Side-chain replacements in a minibinder against a bacterial flavin reductase

The site on this flavin reductase family protein posed a mixed chemical problem. Its flexible, charged arginines lay among rigid prolines and exposed backbone, so a binder had to cover nonpolar surface while satisfying the polar groups beside it. Every structure and outcome here was predicted computationally, and none was tested by experiment.

Target sequence: MRTLRDALGRFATGVAVVTTTSPGGRRTGVTVNSFTAVSLDPALVLWCLSERAPSVPAFLRAGRFAVNVLAAGQADLSQRFARPAPDKFAGVETCLTPSGLPALAGALAFFACRTVTTYEAGDHRLFIGEVEHFQWQEGEPLVFHGGRYRELCTMDLAMDRIGA

Starting binder, 91 residues: GGSSDDGFYDDNNYDGRENLLTEEEFNFVKSLGKNSDKETFFATAAALAKSGKASSALLSALFYAFEYYFDDDDDEDLDELLELLLRYMRR

Here is the predicted structure of the unmutated complex.
Amino acid sequence: MRTLRDALGRFATGVAVVTTTSPGGRRTGVTVNSFTAVSLDPALVLWCLSERAPSVPAFLRAGRFAVNVLAAGQADLSQRFARPAPDKFAGVETCLTPSGLPALAGALAFFACRTVTTYEAGDHRLFIGEVEHFQWQEGEPLVFHGGRYRELCTMDLAMDRIGA
Amino acid sequence: GGSSDDGFYDDNNYDGRENLLTEEEFNFVKSLGKNSDKETFFATAAALAKSGKASSALLSALFYAFEYYFDDDDDEDLDELLELLLRYMRR
């Protein structure tokens, strides 16, 4: 039978790794496809995390997070941060930013946020943050659709635009 | 096959394993943090790691919960727990 997950999977999303750091400097991160913009003034974004995710206490305690929007070539990074581990950053190249929050090298965009509020929403917790610093660069995004990683195809230029 | 750590709507969890805590694991970690002192929590987490039978999700949750419930200015115990968990998770 057709499932709710199948139906939700019709909606294409980007892929992001949300990161934070503890007061002691320990880093964590989690892969999500639930990132979206909320407001431009104030600058607000949101993302969702399962209540049963191991990292929930880390994000609640930190009171801050960064969103790293992944590029097309970063599916391995997506998979790394989708799995539970105490140190997902081993061997991961990061960049310095004024925020002190982990910025993943090569990401298309980085949003450093202060957590404004959270809401319990069924089996997930919704985090809303105010953007305090951001950076971005040109590039192709990593896309998630139908349970698979995908890449964009330009409808005007790509030859296979008809195959979409 | 990619699986996701929750906020990722990924139906590739086809092997029946979620990268999330089970309800029993969630309740266990919460109860342990709420009802134990720091030393008891640490010993319990260490024993589970050494057993080789705890899931990666459970071990990760124990680490984050330890930091959450027993944070102090001296993180030597947290560093020790992390090193221990990494040692046994790689086995």

All replacements were made in the binder, and each candidate was built from and compared with the running best, initially the starting design.

1. The first candidate combined Glu23→Gln and Ala61→Val. Glu23, in helix 1, had grazed the target's Arg52, and Ala61, in helix 3, had rested on its Pro54. The predicted result was impaired binding, and the candidate was dropped. No reliable pose emerged. A branched valine may have crowded the proline, but the replacements could not be separated.

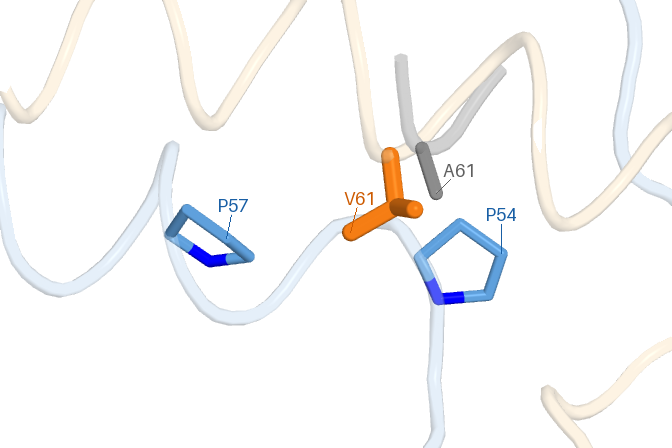
Ala61→Val near the target's Pro54 and Pro57, with the old side chain gray, the new one orange and target residues blue. These views use one predicted model apiece and draw its polar contacts as dashes; a bond that most other predictions lack is treated as absent in the text.

2. Loop residue Leu20 had lain against the target's Ser50, Arg52 and Ala53, while Ser56 in helix 3 had only brushed its Pro84. With Leu20→Ile and Ser56→Asn, predicted binding improved, making this the running best. In a shifted pose, Ile20 kept the target's Arg52 and Ala53, and Asn56 packed against its Pro84. The longer reach of asparagine or the shape of isoleucine may have improved the fit.

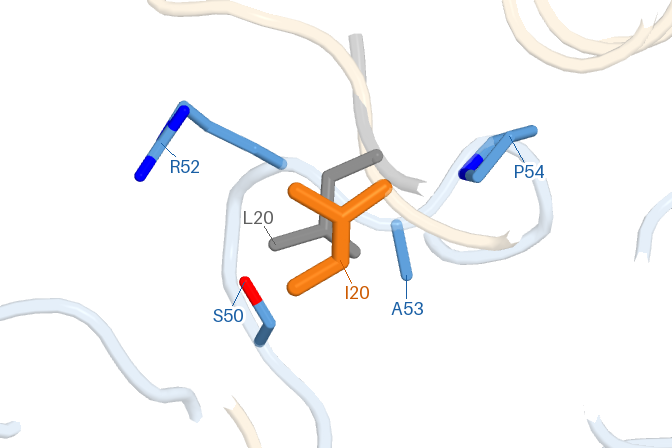
Leu20→Ile beside the target's Ser50, Arg52, Ala53 and Pro54.

3. Asp72→Asn and Leu82→Phe altered a loop residue at the edge of the target's Arg61 and a helix 4 residue at the edge of its Arg26. Modelled binding remained comparable, and neither was kept. The pose moved, leaving Asn72 without a steady partner and Phe82 against the target's Arg26. Aromatic rings often pair well with arginine, but no net benefit appeared.

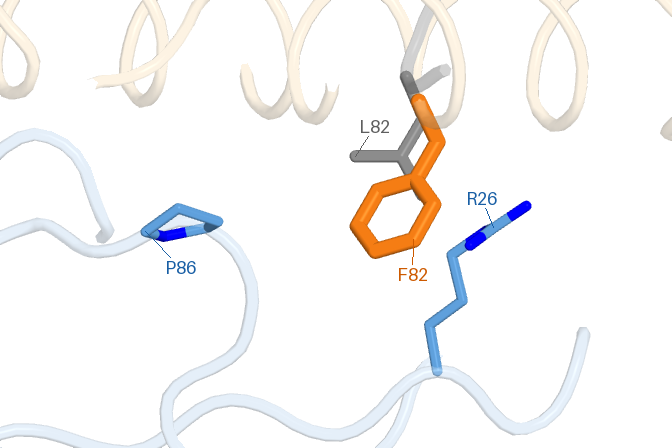
Leu82→Phe with the target's Arg26 and Pro86.

4. Asp5→Ser and Glu18→Asp both fell in the long N-terminal loop, where Asp5 had skimmed the target's Arg148 and Glu18 had formed a salt bridge with its Arg83. The variant was expected to keep the affinity of the running best and was not adopted. In an altered pose, Ser5 had no lasting contact and Asp18 only grazed the target's Pro84. The lost bridge had probably been worth little, as is common for exposed ion pairs.

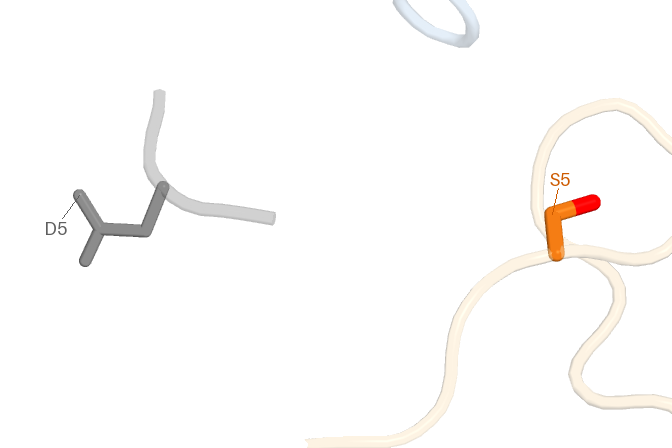
Asp5→Ser, with the old binder laid onto the new pose and no target residue close enough to draw.

5. The binder was changed by Leu21→Ile and Tyr64→Val. The backbone of loop residue Leu21 had hydrogen-bonded to the target's Arg52. Tyr64, in helix 3, had hydrogen-bonded to the target's Thr28 and covered its Pro54, Ser55, Pro57 and Ala58. A large impairment was predicted, and the pair was rejected. No pose could be trusted, but valine lacked both the hydroxyl and the breadth of tyrosine, and isoleucine may also have disturbed the loop.

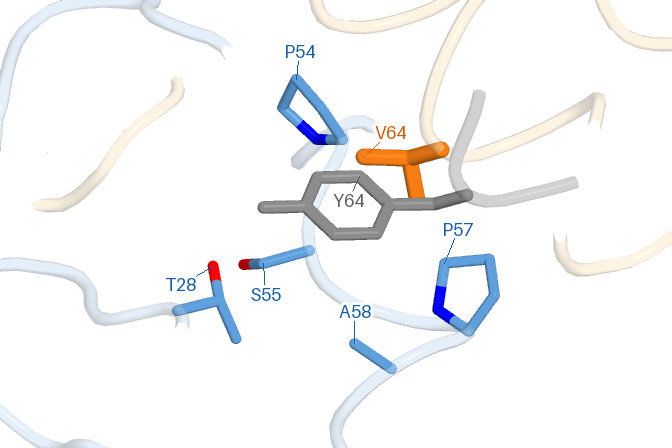
Tyr64→Val among the target's Thr28, Pro54, Ser55, Pro57 and Ala58.

6. In the N-terminal loop, Phe8 had barely reached the target's Arg148, and Asp11 had made no stable contact. With Phe8→Tyr and Asp11→Ile, computed binding improved, and this became the running best. The pose shifted, placing Tyr8 on the target's Arg5 and Ile11 among its Val15, Thr31, Val32, Asn33, Phe144 and Tyr149. The backbones of binder residues 9 and 11 hydrogen-bonded to the target's Asn33, and Asp10 to its His124 through the side chain. Filling a largely nonpolar pocket unsuited to aspartate probably anchored the loop, although Tyr8 may have contributed.

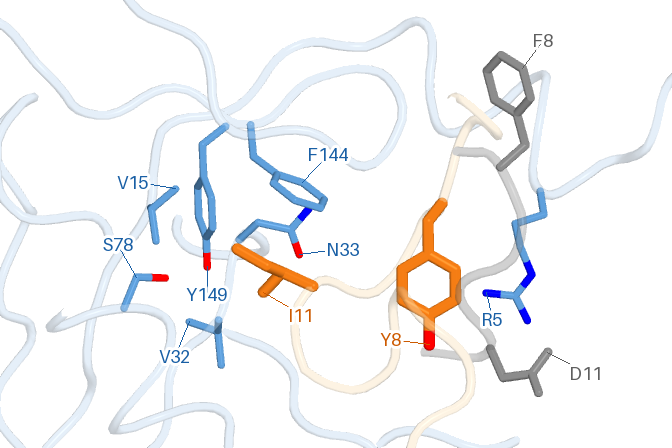
Asp11→Ile and Phe8→Tyr, with the old binder laid onto the new pose, near the target's Arg5, Val15, Val32, Asn33, Phe144 and Tyr149.

7. Asp5→Glu and Asp10→Tyr replaced two loop aspartates, the first by then salt-bridged to the target's Arg148 and the second bonded to its His124. Predicted binding deteriorated, so both were discarded. Neither new residue found a steady partner in the shifted pose, and the binder's Tyr8 and Tyr9 lost contacts too. The short carboxylates may have been holding the loop in place.

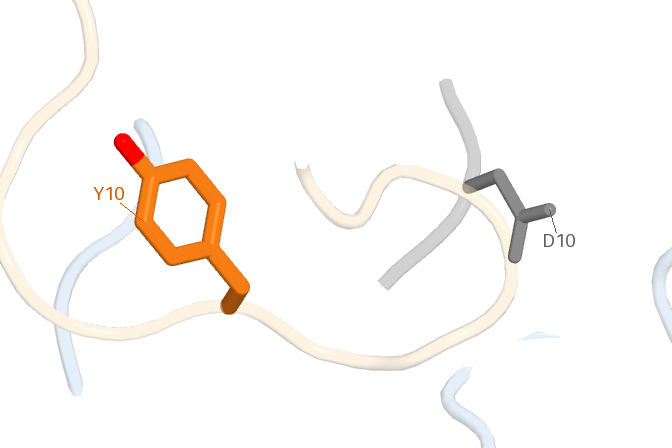
Asp10→Tyr, with the old binder laid onto the new pose and no target residue near enough to show.

8. Glu23→Arg reversed a charge on the fringe of the target's Arg52, and Ser60→Thr enlarged a helix 3 residue lying on its Pro54, Pro84 and Ala85. The variant was predicted to match the running best in affinity and was set aside. Arg23 stayed peripheral. Thr60 added contact with the target's Pro86 and a hydrogen bond to its Ala85 backbone, but the binder's Tyr64 left the target's Pro54. Gains and losses may have cancelled.

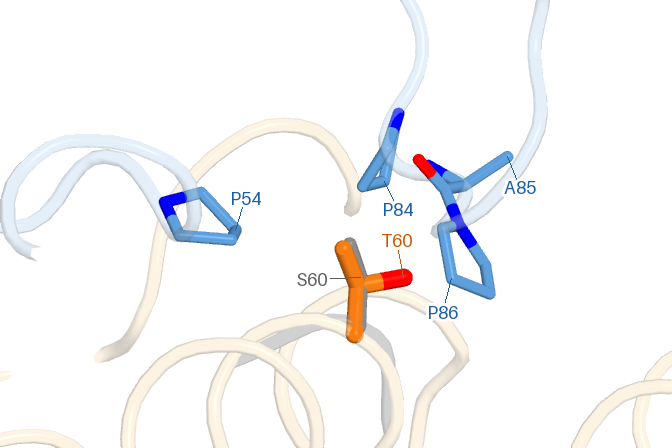
Ser60→Thr with the target's Pro54, Pro84, Ala85 and Pro86.

9. This candidate carried Tyr8→Phe, Ile11→Phe and Ile20→Leu, at loop positions touching the target's Arg5, nonpolar pocket and Arg52–Ala53 segment, respectively. The modelled consequence was impaired binding, and none was retained. Phe8 made only glancing contacts, while Leu20 regained the target's Ser50. Phe11 occupied the pocket but lost the backbone bond to the target's Asn33. The ring may have displaced the main chain, though the two reversions could equally have been responsible.

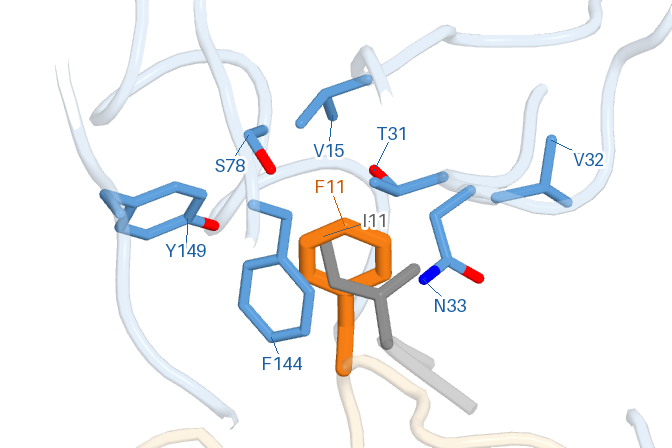
Ile11→Phe among the target's Val15, Thr31, Val32, Asn33, Phe144 and Tyr149.

10. Asp5 had paired with the target's Arg148, Glu23 had grazed its Arg52, and Ala57 in helix 3 had touched its Pro84. With Asp5→Glu, Glu23→Lys and Ala57→Gly, predicted binding weakened, and the running best stood. Glu5 again lost the salt bridge, Lys23 lay against the target's Arg52, and Gly57 hardly reached the prolines. The missing bridge and a less stable, glycine-containing helix were both plausible costs.

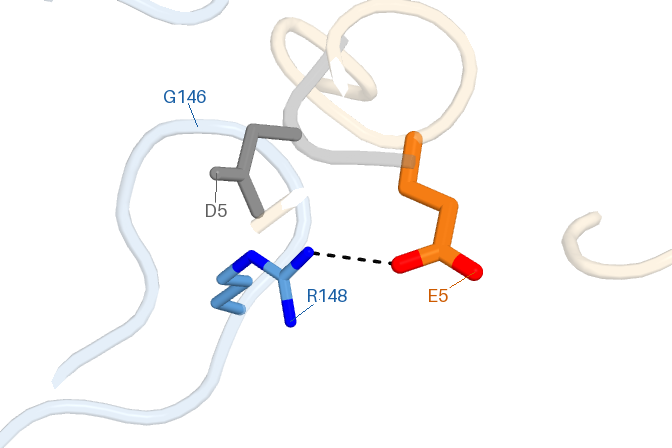
Asp5→Glu near the target's Gly146 and Arg148.

11. Tyr9→Trp, Tyr64→Ile and Asp75→Gln came together. Tyr9 had contacted the target's Leu8 and Asn33, Tyr64 had spanned its Thr28, Pro54, Ser55 and Ala58, and loop residue Asp75 had brushed its Arg26. Computed binding deteriorated sharply, and the candidate was dropped. Trp9 moved to the target's Ser34, Cys48 and His124, the binder's Ile11 lost its backbone bond, and Gln75 remained marginal. Ile64 reached only the target's Ser55 and Ala58. As with valine, an aliphatic side chain seemed a poor substitute for tyrosine, although the disturbed loop offered another explanation.

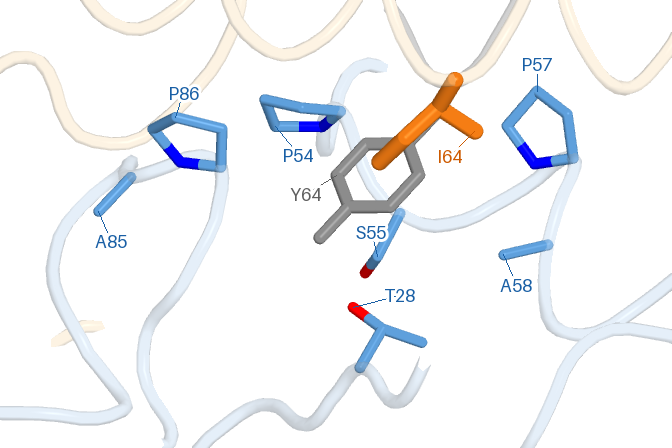
Tyr64→Ile with the target's Thr28, Pro54, Ser55 and Ala58.

12. Asp10→Val and Glu67→Leu exchanged two acids for hydrocarbons. Asp10 had hydrogen-bonded to the target's His124, and Glu67, in helix 3, to its Ser22. The variant was expected to lose much affinity and was rejected. Both bonds disappeared, with Val10 resting on the target's Leu8 and Leu67 bonding through its backbone to the target's Arg61. The binder's Ile11 also lost part of its pocket. As in candidate 7, removing Asp10 may have unsettled the surrounding loop.

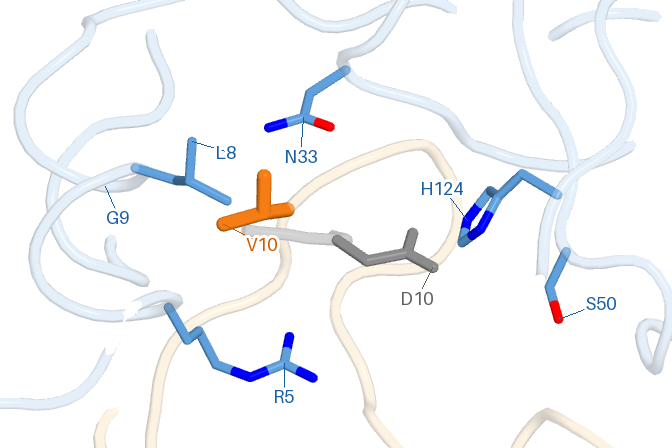
Asp10→Val near the target's Leu8, Asn33 and His124.

13. The binder received Ser4→Thr, at a loop position with no steady contact, and Leu82→His, at a position then touching the target's Pro86. No net effect on binding was predicted, and neither was carried forward. Thr4 stayed free, while His82 packed against and hydrogen-bonded to the target's Arg26. Together with the phenylalanine result, this suggested that position 82 was tolerant.

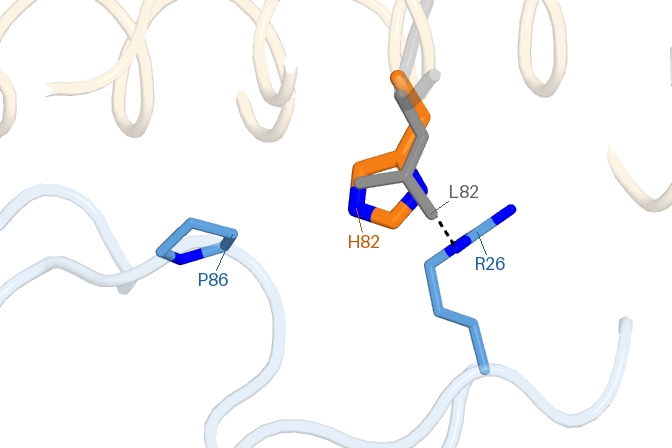
Leu82→His between the target's Arg26 and Pro86.

14. Leu21 had held the target's Arg52 through backbone bonds and packing, and its loop neighbour Thr22 had skimmed the same residue. With Leu21→Trp and Thr22→Phe, modelled binding weakened greatly, and both were discarded. No dependable pose was found. Two large rings may have been incompatible with the close backbone approach.

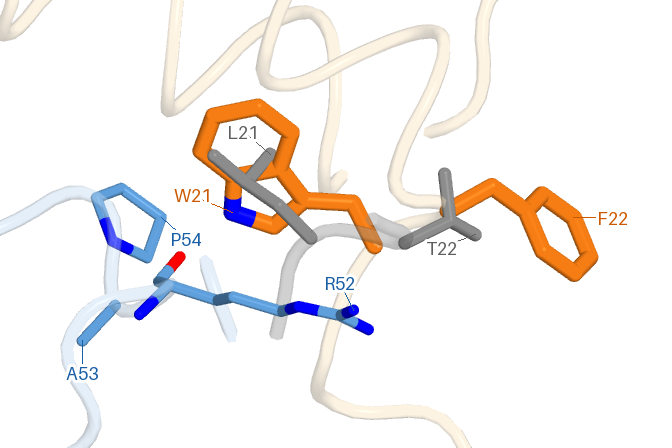
Leu21→Trp and Thr22→Phe beside the target's Arg52, Ala53 and Pro54.

15. Asn19→Trp, Tyr68→Glu and Asp79→Glu affected three regions. Loop residue Asn19 had touched the target's Pro84, Tyr68 in helix 3 had covered its Pro57 and Arg61, and Asp79 in helix 4 had formed a salt bridge with its Arg26. Predicted binding deteriorated, leaving the running best unchanged. Trp19 lay on the target's Arg83 and Pro84, but Glu68 barely made contact and Glu79 lost the bridge. A negative charge alone apparently could not substitute for the ring's packing or the aspartate's geometry.

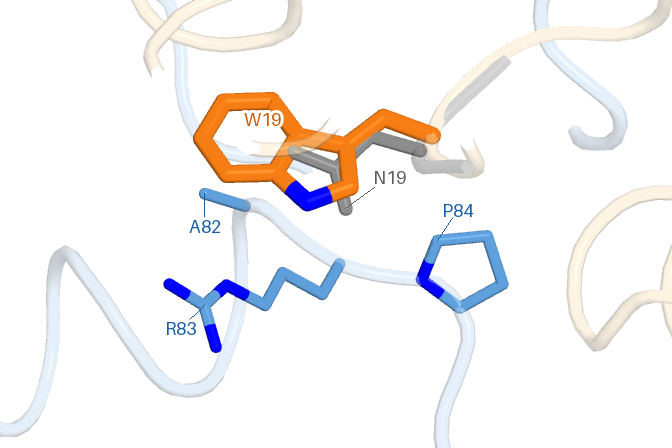
Asn19→Trp near the target's Ala82, Arg83 and Pro84.

16. Asn19→Thr and Phe26→Glu replaced the loop residue on the target's Pro84 and a helix 1 residue on its Arg52. A large loss of affinity was predicted, and the variant was not kept. Thr19 touched the target's Arg83 and Pro84. Glu26 gained a salt bridge to the target's Arg52, but the binder's Leu21 lost one of its bonds to that arginine. The phenyl ring may have supported this arrangement better than a charge, although position 19 could have shared the blame.

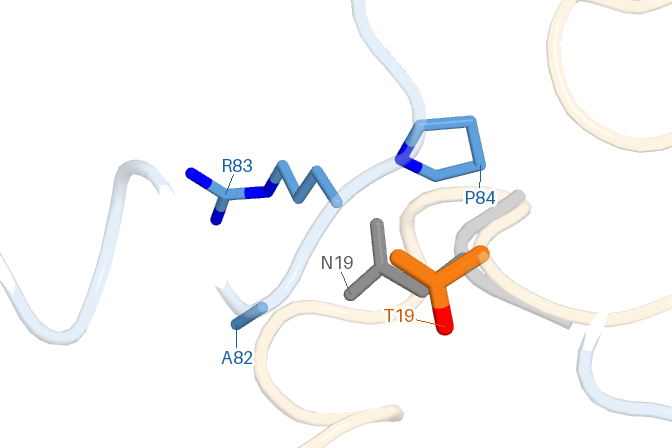
Asn19→Thr alongside the target's Ala82, Arg83 and Pro84.

17. The loop was changed by Tyr14→Phe and Leu21→Val, where Tyr14 had rested on the target's Phe144 and Leu21 had gripped its Arg52. The computed result was severe impairment, and the pair was dropped. In a shifted pose, Phe14 lost contact and the binder's Tyr9 and Asp10 lost their hydrogen bonds. Val21 kept all of leucine's interactions, so the contacts did not explain any cost at that position.

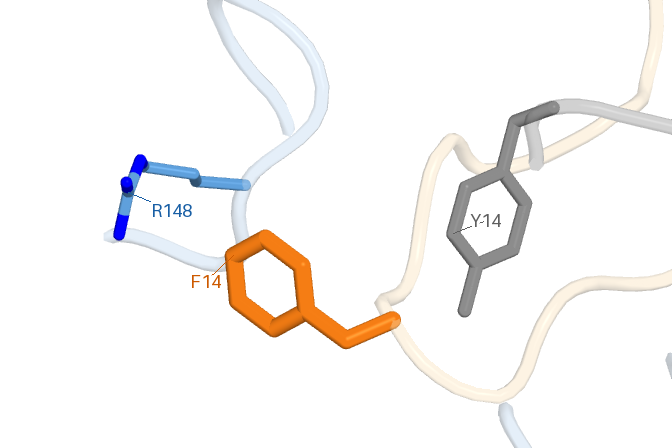
Tyr14→Phe, with the old binder laid onto the new pose, and the target's Arg148.

18. Ala43 in helix 2 had made no stable contact, loop residue Asp71 had formed a salt bridge with the target's Arg61, and Leu86 in helix 4 had touched its Pro86. With Ala43→Lys, Asp71→Gly and Leu86→Glu, predicted binding improved, giving a new running best. Lys43 stayed off the interface, and Gly71 gave up the bridge. Glu86 kept the proline contact and added a hydrogen bond to the backbone of the target's Asp87, while the binder's Asn56 bonded to the target's Pro84 backbone. These bonds may have helped, but no replacement was tested alone.

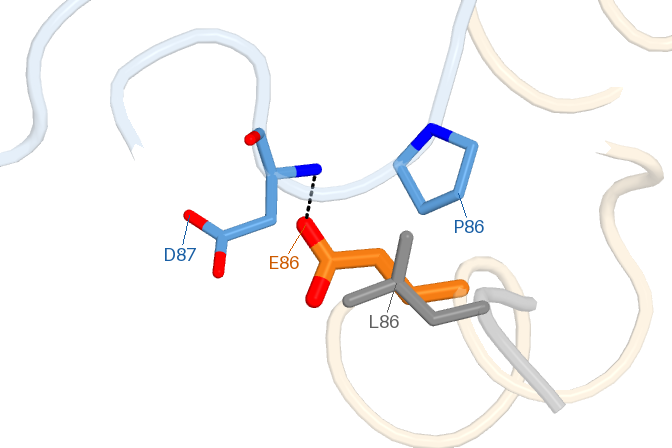
Leu86→Glu beside the target's Pro86 and Asp87.

Candidate 18 was the best overall, with a confidently modelled interface and far better predicted binding than the start. It carried Phe8→Tyr, Asp11→Ile, Leu20→Ile, Ala43→Lys, Ser56→Asn, Asp71→Gly and Leu86→Glu.

Final binder: GGSSDDGYYDINNYDGRENILTEEEFNFVKSLGKNSDKETFFKTAAALAKSGKASNALLSALFYAFEYYFGDDDDEDLDELLELLERYMRR

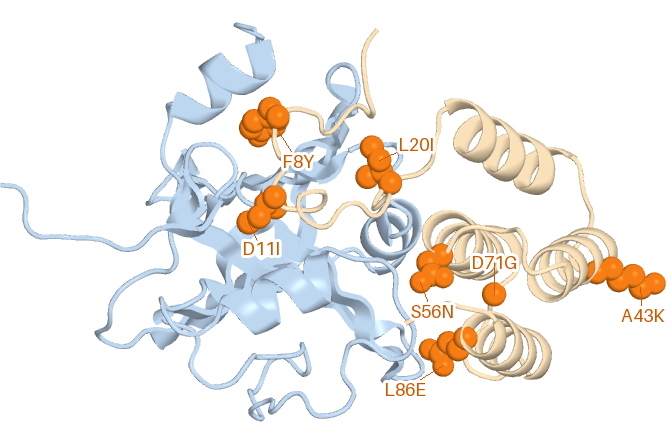
The final complex, with the target pale blue, the binder pale orange and side chains that differ from the start as orange spheres.

Because replacements came in groups, the preferences at individual positions remained inferences. In the binder's loop, the predictions favored a branched aliphatic residue at 11 for the target's Val15, Phe144 and Tyr149 pocket, with aspartates retained at 5 and 10. Around the target's Arg52, they favored Ile20, Leu21 and Phe26, and every candidate that replaced Leu21 fared far worse. Along helix 3, they favored small residues at 60 and 61 against the target's Pro54, and tyrosines at 64 and 68 over its Pro54–Arg61 stretch. Polar side chains suited the margins, with the binder's Glu67 and Asp79 meeting the target's Arg61 and Arg26, and the binder's Asn56 and Glu86 reaching exposed backbone. The predictions argued against enlarging loop residues that lay close to the target, lengthening well-placed aspartates, and trading aromatic rings for acids merely because an arginine was nearby.